# Side-chain edits in a nanobody against an ArsR family regulator

The target was an ArsR family transcriptional regulator from Euryarchaeota: MVEQQPDDLDLDAVFKALGHPIRREIIEQLADGPKSVSELADPHDVSLAAVSKHLRVLEDAGLLDIEEDGRVRRCHLDAAPLSDAFGWLTRYRVLWEDRFDALADHLENEDR

The starting binder was this nanobody (VHH): QVQLVESGGGMVQPGGSLRLSCAASGFTDGIFAMSWVRRAPGKGPEWVSTIIVLIGSTSYADSVKGRFTISRDNAKNTLYLQMNSLKPEDTALYYCATMYFEDEILFLHWGQGTQVTVSS

Co-folded model of the target and the binder:
């Protein structure tokens, strides 16, 4: 069985999914418990079709499970990819000083 | 305006305990994660612990697992680090860091740090 490179796939999809404020609000709603698609759509000033596209992006990132029981579609948060993405960010990208010393490192490398 | 103010550092003997606090103000409801990061003399920053605010999930560096506990008081918007069984290698300036989104961009904001010194 060939093992994927989960860091690249999961991290890109997760950060892309988190980039839109409506999707972040949906995650907050679902952290409080499962909700139907129409419950998630009610507080947003967008069409149901637009909310459904946001839910698809979350599902593709692994952040959302949709349970279809009869006629009801209930959305469940799967937070594992979120924990992985922020754990990775704080351990590797941020702590390798991309933000602290990036300018200082650049200037030192140019000053030979 | 976002502010993070750390406190609770000090001098302690090996085996001792300290509790660090980080008071956060000026944030909107967009905070996703808060972390403790430390910088020992002559070294670069070392990640210590993170809490994912939306879900309460915590994680720790191997060097502090079982000794340190991160927690957050949502009502007071305050992050804590309980540090037990302290060792000389835990000596460092400890920073609180917040990761949050604004306009689809991820931002990282740091406090000024609180000094922890562990020595005999």
């Amino acid at each position: 069985m060939v093992e994927q490179q989960p860091d690249d796939l999961d991290l890109d999809a997760v950060f892309k999914a988190l980039g839109h404020p409506i999707r972040r609000e949906i995650i907050e709603q679902l952290a409080d418990g499962p909700k139907s698609v129409s419950e998630l759509a009610d507080p947003h000033d967008v069409s149901l079709a637009a909310v459904s596209k946001h839910l698809r992006v979350l599902e593709d990132a692994g952040l959302l499970d949709i349970e279809e029981d009869g006629r009801v579609r209930r959305c469940h948060l799967d937070a594992a990819p979120l924990s992985d993405a922020f754990g990775w960010l704080t351990r590797y990208r941020v702590l390798w000083e991309d933000r602290f010393d990036a300018l200082a490192d650049h200037l030192e490398n140019e000053d030979r | 305006q976002v502010q993070l103010v750390e406190s609770g550092g000090g001098m302690v003997q090996p085996g001792g305990s300290l509790r660090l606090s980080c008071a956060a103000s000026g944030f909107t409801d967009g905070i996703f994660a808060m972390s403790w990061v430390r910088r020992a003399p002559g070294k670069g920053p070392e990640w210590v612990s993170t809490i994912i605010v939306l879900i309460g999930s915590t994680s720790y560096a191997d060097s502090v697992k079982g000794r340190f506990t991160i927690s957050r008081d949502n009502a007071k918007n305050t992050l804590y680090l309980q540090m037990n069984s302290l060792k000389p290698e835990d000596t460092a300036l400890y920073y609180c860091a917040t990761m949050y989104f604004e306009d689809e961009i991820l931002f990282l904001h740091w406090g000024q740090g609180t000094q922890v010194t562990v020595s005999s």

Residues are numbered sequentially along each chain, without an antibody numbering scheme. All structures were computed, and each change in binding reflects how a prediction rated the variant's interface, with nothing measured.

The site was largely helical and drew on separate stretches of the target. In one, target Leu82, Phe86, Leu89 and Thr90 formed a mostly apolar surface, met by binder Phe32 and Ala33 of CDR1, Ile52 of CDR2, Met99 of CDR3 and framework Trp47. In the other, target Leu18 and Gly19 lay near the charged Arg24 and Glu28, facing binder Leu54, Phe101 and Glu104. Farther along the target chain, Phe100 rested against the binder's framework Trp110.

## Round 1: F32E + L54K + F101G

Predicted affinity was lower for F32E + L54K + F101G, with an edit in each CDR, than for the starting design. Binder Phe32 had lain against target Leu18 and Phe86, Leu54 against target Glu28, and Phe101 against target Leu18 and Arg24. The variant could not be placed reliably, so its contacts are unknown. Stripping out aromatic rings and bringing charge to an apolar surface could each have contributed.

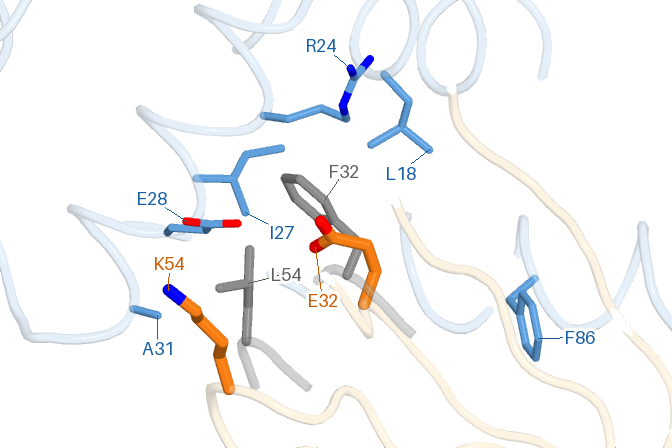
Binder edits L54K and F32E, with old side chains in gray and new ones in orange, near target Leu18, Arg24, Glu28 and Phe86 in blue. Dashes in these pictures mark polar contacts in a single prediction; the text follows the consensus of the predictions, so the two can differ.

## Round 2: A33S + S35F + E104Q

A33S + S35F + E104Q was favored by the calculation and became the running best. In CDR1, Ser33 only grazed target Phe86, where alanine had sat snugly, and position 35 traded a faint contact with target Thr90 for an equally faint one with Val94. In CDR3, Gln104 met target Gly19 as the glutamate had.

The binder also shifted: its Asp29 formed a salt bridge with target Arg24, Leu54 reached target Ile27, and Ile55 reached target Leu82. The predicted gain may have come from this reseating, although the comparison could not assign it to any single edit.

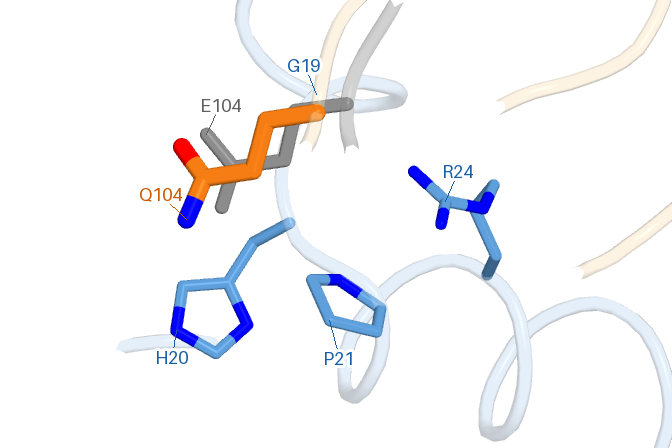
The binder's E104Q edit beside target Gly19, His20, Pro21 and Arg24.

## Round 3: F35L + L106K + F107N

F35L + L106K + F107N brought a large predicted loss and was dropped. In the running best, binder Phe35 lightly touched target Val94 and CDR3 Leu106 leaned on target Phe15, while neighboring Phe107 had no consistent partner. No dependable arrangement emerged for the variant. Lysine would be a poor substitute for leucine in a hydrophobic contact, but either of the other edits may have shared the blame.

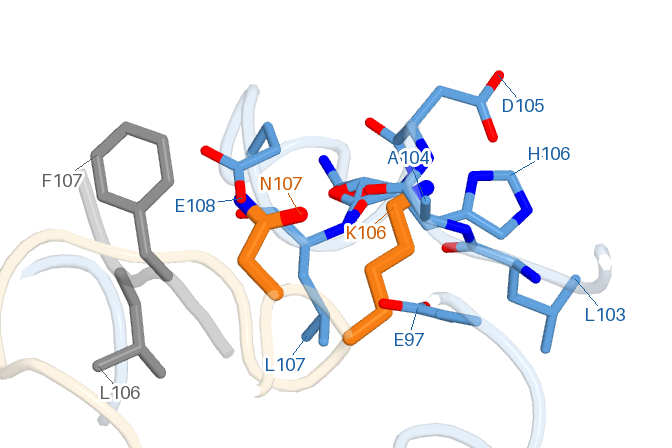
L106K and F107N, with the variant laid onto the earlier design's pose, shown with target Glu97, Leu103 through Glu108, and Arg112.

## Round 4: T50I + I52L + I105W

The T50I + I52L + I105W variant was predicted to bind more weakly than the running best. In CDR2, Thr50 had skimmed target Thr90, and Ile52 had nestled among target Leu82, Ser83 and Phe86. CDR3 Ile105 had made no lasting contact. The new binding mode was uncertain, leaving the cause open, but adding hydrophobic surface was not sufficient here.

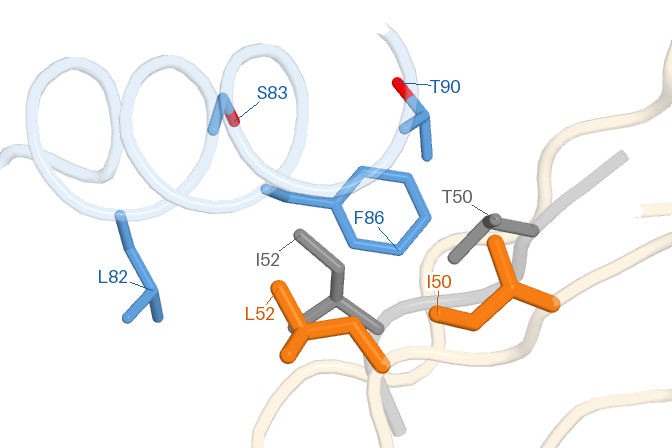
I52L and T50I in the binder, with target Leu82, Ser83, Phe86 and Thr90.

## Round 5: F35S + F107L

The calculation disfavored F35S + F107L, so both phenylalanines stayed. Binder Phe35 had only brushed target Val94, and binder Phe107 had no stable contact. These sparse contacts do not explain the result, and the variant's placement was too uncertain to help. Position 35 usually lies against the base of CDR3 in a nanobody, so a ring there might support the binder's own shape.

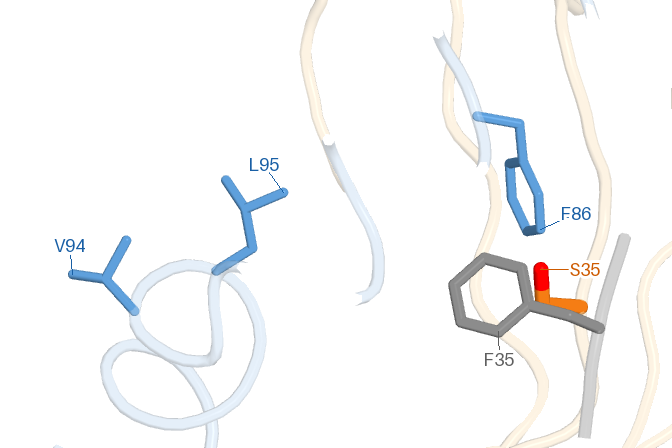
The binder's F35S edit near target Phe86, Val94 and Leu95.

## Round 6: I52W

On its own, I52W was predicted to be strongly deleterious. The CDR2 isoleucine had fitted against target Leu82, Ser83 and Phe86, which span about a turn of helix. With tryptophan, the calculation found no convincing way to seat the binder. The indole was probably too bulky for a spot where the loop approached the helix closely.

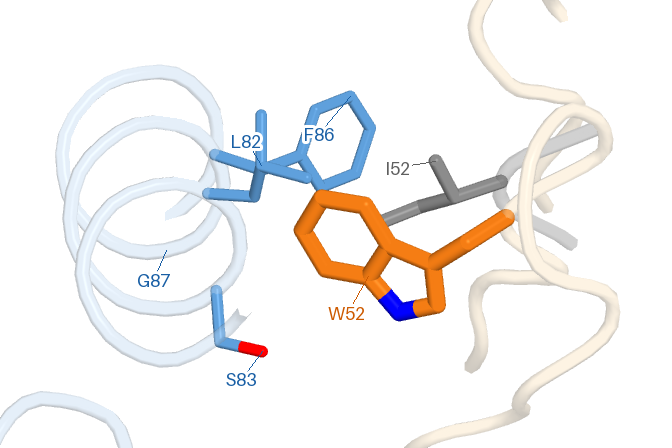
I52W in the binder, opposite target Leu82, Ser83, Phe86 and Gly87.

## Round 7: L54N + F101W

Predicted affinity was much lower with L54N + F101W, and neither edit was kept. Binder Leu54 had covered target Arg24, Ile27 and Glu28, while Phe101 lay against target Leu18 and Arg24. Arginine and glutamate have aliphatic stems, so a leucine can sit comfortably beside them. Asparagine may have been too short and polar for that role, or tryptophan too large at 101; without a trustworthy model of the complex, both remain guesses.

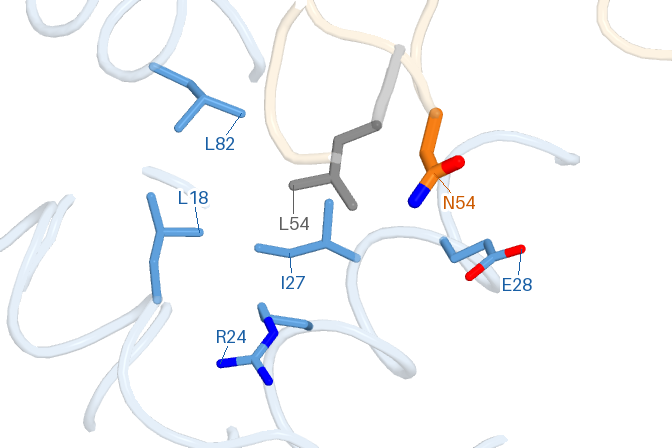
The binder's L54N edit with target Leu18, Arg24, Ile27, Glu28 and Leu82.

## Round 8: F32Y + F35T

The CDR1 pair F32Y + F35T gave a predicted loss, leaving the running best unchanged. Binder Phe32 had been surrounded by target Leu18, Leu82 and Phe86, with binder Phe35 at the edge of target Val94. The variant's position was poorly defined. A tyrosine hydroxyl might have lacked room or a partner in those apolar surroundings, but the ring at 35 was removed at the same time.

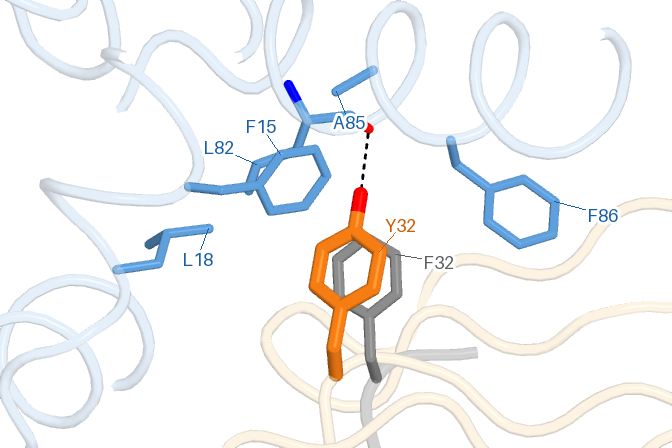
F32Y in the binder, among target Phe15, Leu18, Leu82, Ala85 and Phe86.

## Round 9: L54K + F107R

L54K + F107R was heavily disfavored by the calculation. It put positive charges at the CDR2 position that had covered target Arg24, Ile27 and Glu28 and at a CDR3 position with no regular partner. Lysine might in principle pair with target Glu28, but it would also lie near the like-charged Arg24 and the apolar Ile27. No reliable geometry was obtained to test that reading, and the effect of the new arginine was not separated.

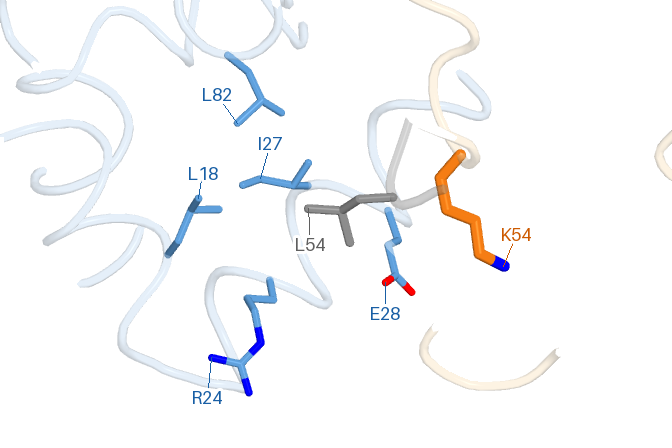
The binder's L54K edit near target Arg24, Ile27 and Glu28.

## Round 10: S33A + Q104E

With S33A + Q104E the nanobody was predicted to bind more tightly, and this became the running best. Binder Ala33 again sat firmly against target Phe86, plausibly because a methyl group suits an aromatic ring better than a hydroxyl does. Binder Glu104 kept the contact with target Gly19, which binder Phe101 now reached too. Meanwhile Ile52 lost target Phe86 and Met99 lost target Val94.

Both edits restored starting residues, leaving S35F as the only difference from the start. That substitution was therefore predicted to be beneficial by itself.

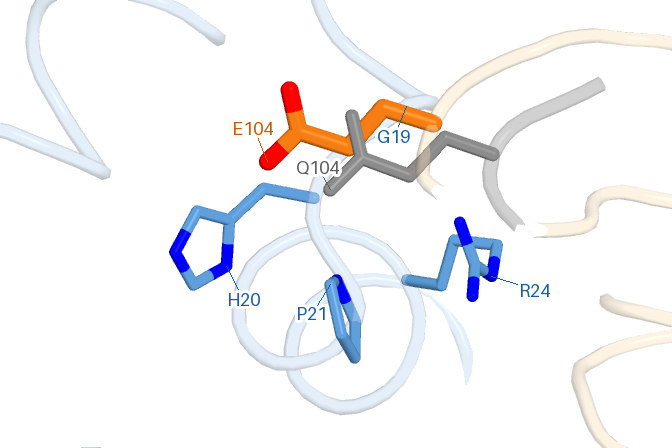
Q104E in the binder, alongside target Gly19, His20, Pro21 and Arg24.

## Round 11: F35S + L54Y + E104D

F35S + L54Y + E104D lowered predicted affinity and was set aside. Binder Phe35 had by now settled against target Phe86, whereas Ser35 scarcely reached target Thr90. Tyr54 retained target Arg24 and Glu28 but gave up Ile27. Asp104 kept target Gly19, added Pro21 and formed a salt bridge with Arg24.

As the binder moved, its Phe32 also met target Arg24, but its Asp29 lost the bridge to that arginine. Binder Pro45 and Ile52 parted from target Phe100 and Ser83, respectively. One salt bridge had thus replaced another, and the lost packing may have tipped the balance.

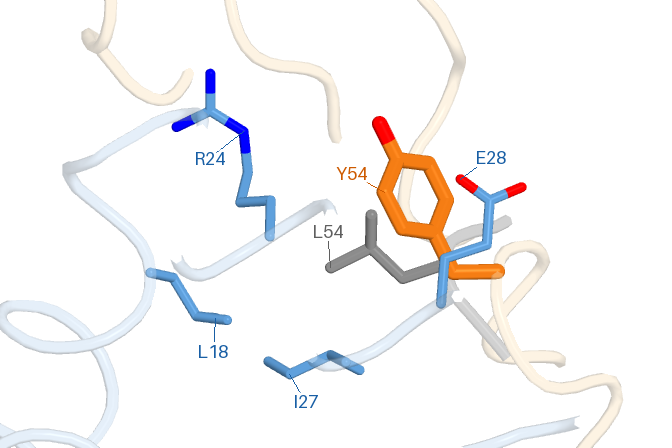
The binder's L54Y edit facing target Leu18, Arg24, Ile27 and Glu28.

## Round 12: F32V

F32V produced a large predicted gain and was carried forward. The CDR1 phenylalanine had contacted target Phe15, Leu18, Leu82 and Phe86, whereas valine kept only Phe86. The binder repositioned, bringing its Trp47 against target Arg91 and its Ile52 back against target Phe86. It gave up the salt bridge from Asp29 to target Arg24, along with the contacts of Phe35 with target Phe86 and Pro45 with target Phe100.

The contacts alone would not suggest such a gain. One interpretation is that the ring had wedged the surfaces apart, and a compact apolar side chain let the rest of the binder settle.

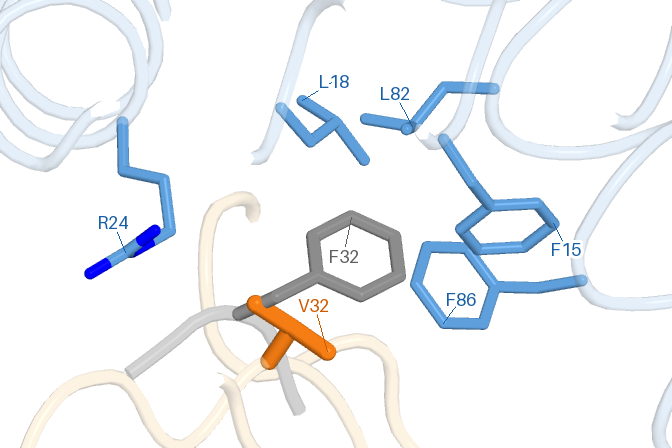
F32V in the binder, with target Phe15, Leu18, Arg24, Leu82 and Phe86.

## Round 13: F107W

F107W was predicted to be roughly neutral, and the running best kept its phenylalanine. That CDR3 residue had made glancing contact with target Ala102. Tryptophan rested on target Ala104 instead, and framework Arg39 picked up target Phe100. These additions brought no clear advantage, perhaps because they lay at the periphery of the site.

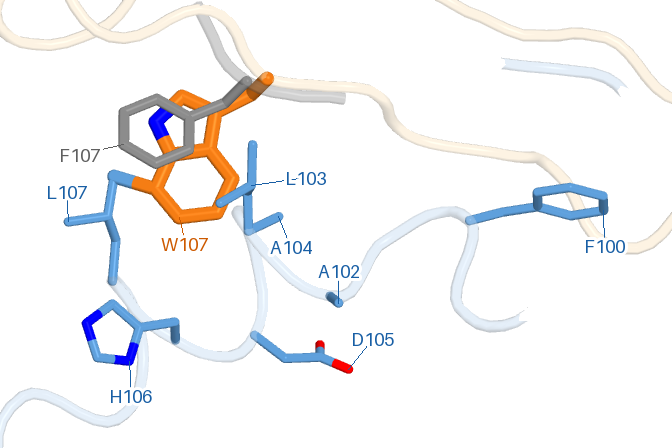
The binder's F107W edit near target Phe100, Ala102, Leu103 and Ala104.

## Round 14: I52Y

The I52Y variant was predicted to bind far more weakly. Tyrosine still met target Ser83 and Phe86 but lost Leu82, and binder Ala33 came away from target Phe86. New contacts from Met99 to target Thr90 and from Leu106 to target Phe86 did not compensate. Together with I52W, this suggests that a large aromatic residue at 52 disrupts the close fit against the helix.

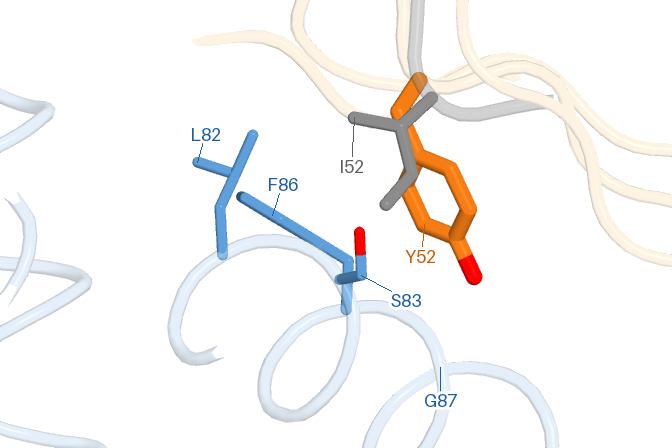
I52Y in the binder, beside target Leu82, Ser83, Phe86 and Gly87.

## Round 15: T50V

A predicted loss followed T50V, so threonine was retained in CDR2. In the running best, Thr50 was hydrogen-bonded to target Thr90, which valine only just touched. The binder shifted, its Phe35 gaining target Phe86 and Trp96, while framework Val37 and Pro45 left target Leu95 and Trp47 left target Arg91. Valine has nearly the shape of threonine, with a methyl in place of the hydroxyl, so the missing hydrogen bond is the likeliest cause.

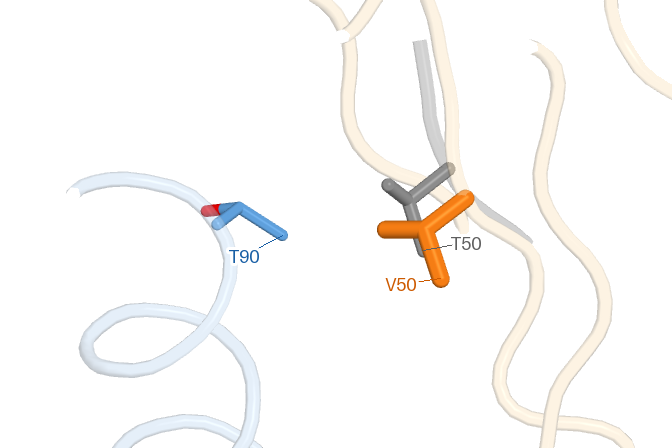
The binder's T50V edit opposite target Thr90.

## Round 16: G30S + E104D

G30S + E104D was predicted to be highly deleterious and was not adopted. In CDR1, Ser30 made the same marginal contact with target Arg24 as glycine had. Binder Glu104 had sat against target Gly19, but the shorter aspartate merely skimmed Gly19, His20 and Pro21. The binder moved, and its Trp47 lost target Arg91. Reduced reach at 104 may have mattered, as may the loss of glycine's backbone freedom at 30.

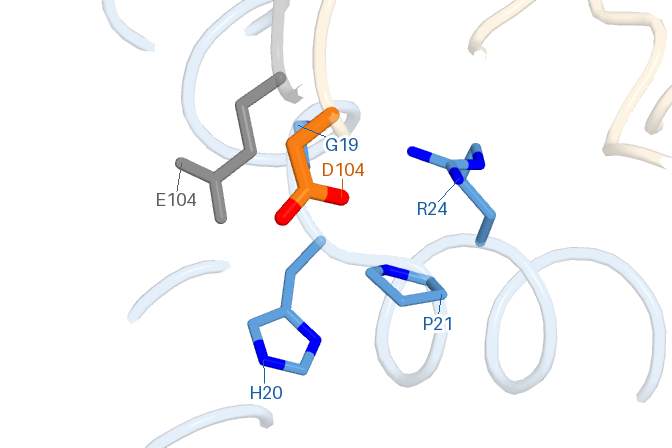
E104D in the binder, next to target Gly19, His20, Pro21 and Arg24.

## The overall best design

The best design was that of round 12, carrying F32V + S35F relative to the start. Its interface was modelled with confidence, and its predicted affinity was much higher than the starting design's.

Its sequence was: QVQLVESGGGMVQPGGSLRLSCAASGFTDGIVAMFWVRRAPGKGPEWVSTIIVLIGSTSYADSVKGRFTISRDNAKNTLYLQMNSLKPEDTALYYCATMYFEDEILFLHWGQGTQVTVSS

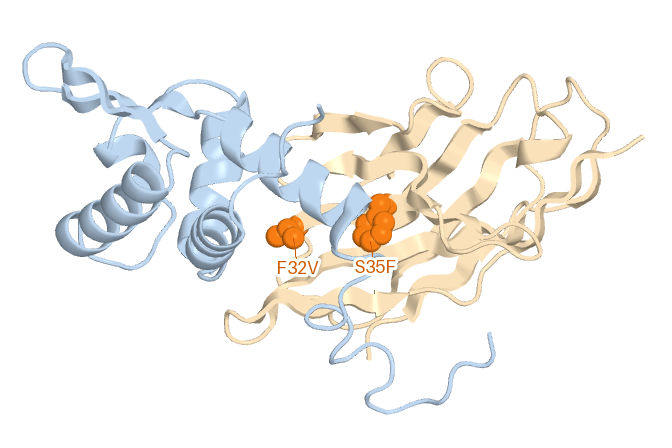
The whole final complex, with the target in pale blue, the binder in pale orange and the side chains changed by F32V and S35F as orange spheres.

## What this target wants from a binder

The predictions favor a closely fitted apolar surface around target Phe86, supplied by binder Val32, Ala33, Ile52 and Met99. Size mattered here: valine was strongly preferred to phenylalanine at 32, and isoleucine to tyrosine or tryptophan at 52. At 35, by contrast, phenylalanine was preferred to serine, and it ended up against target Thr90 and Val94. Nearby, the predictions favor a hydroxyl at binder position 50 to bond with target Thr90.

Hydrophobic residues extended the modelled interface, with framework Val37, Pro45 and Trp47 around target Leu95, and binder Leu108 and Trp110 on target Val94. On the other flank, the favored design kept Leu54 against target Arg24, Ile27 and Glu28, Phe101 against target Leu18, Glu104 against target Gly19 and Leu106 against target Phe15. These last positions were edited only in combinations, so their individual preferences are less certain.

The predictions argue against crowding the helix at target Phe86 with large rings and, more tentatively, against putting charged or polar residues at the apolar contacts or shortening binder Glu104. An extra contact or salt bridge was not by itself a sign of higher predicted affinity.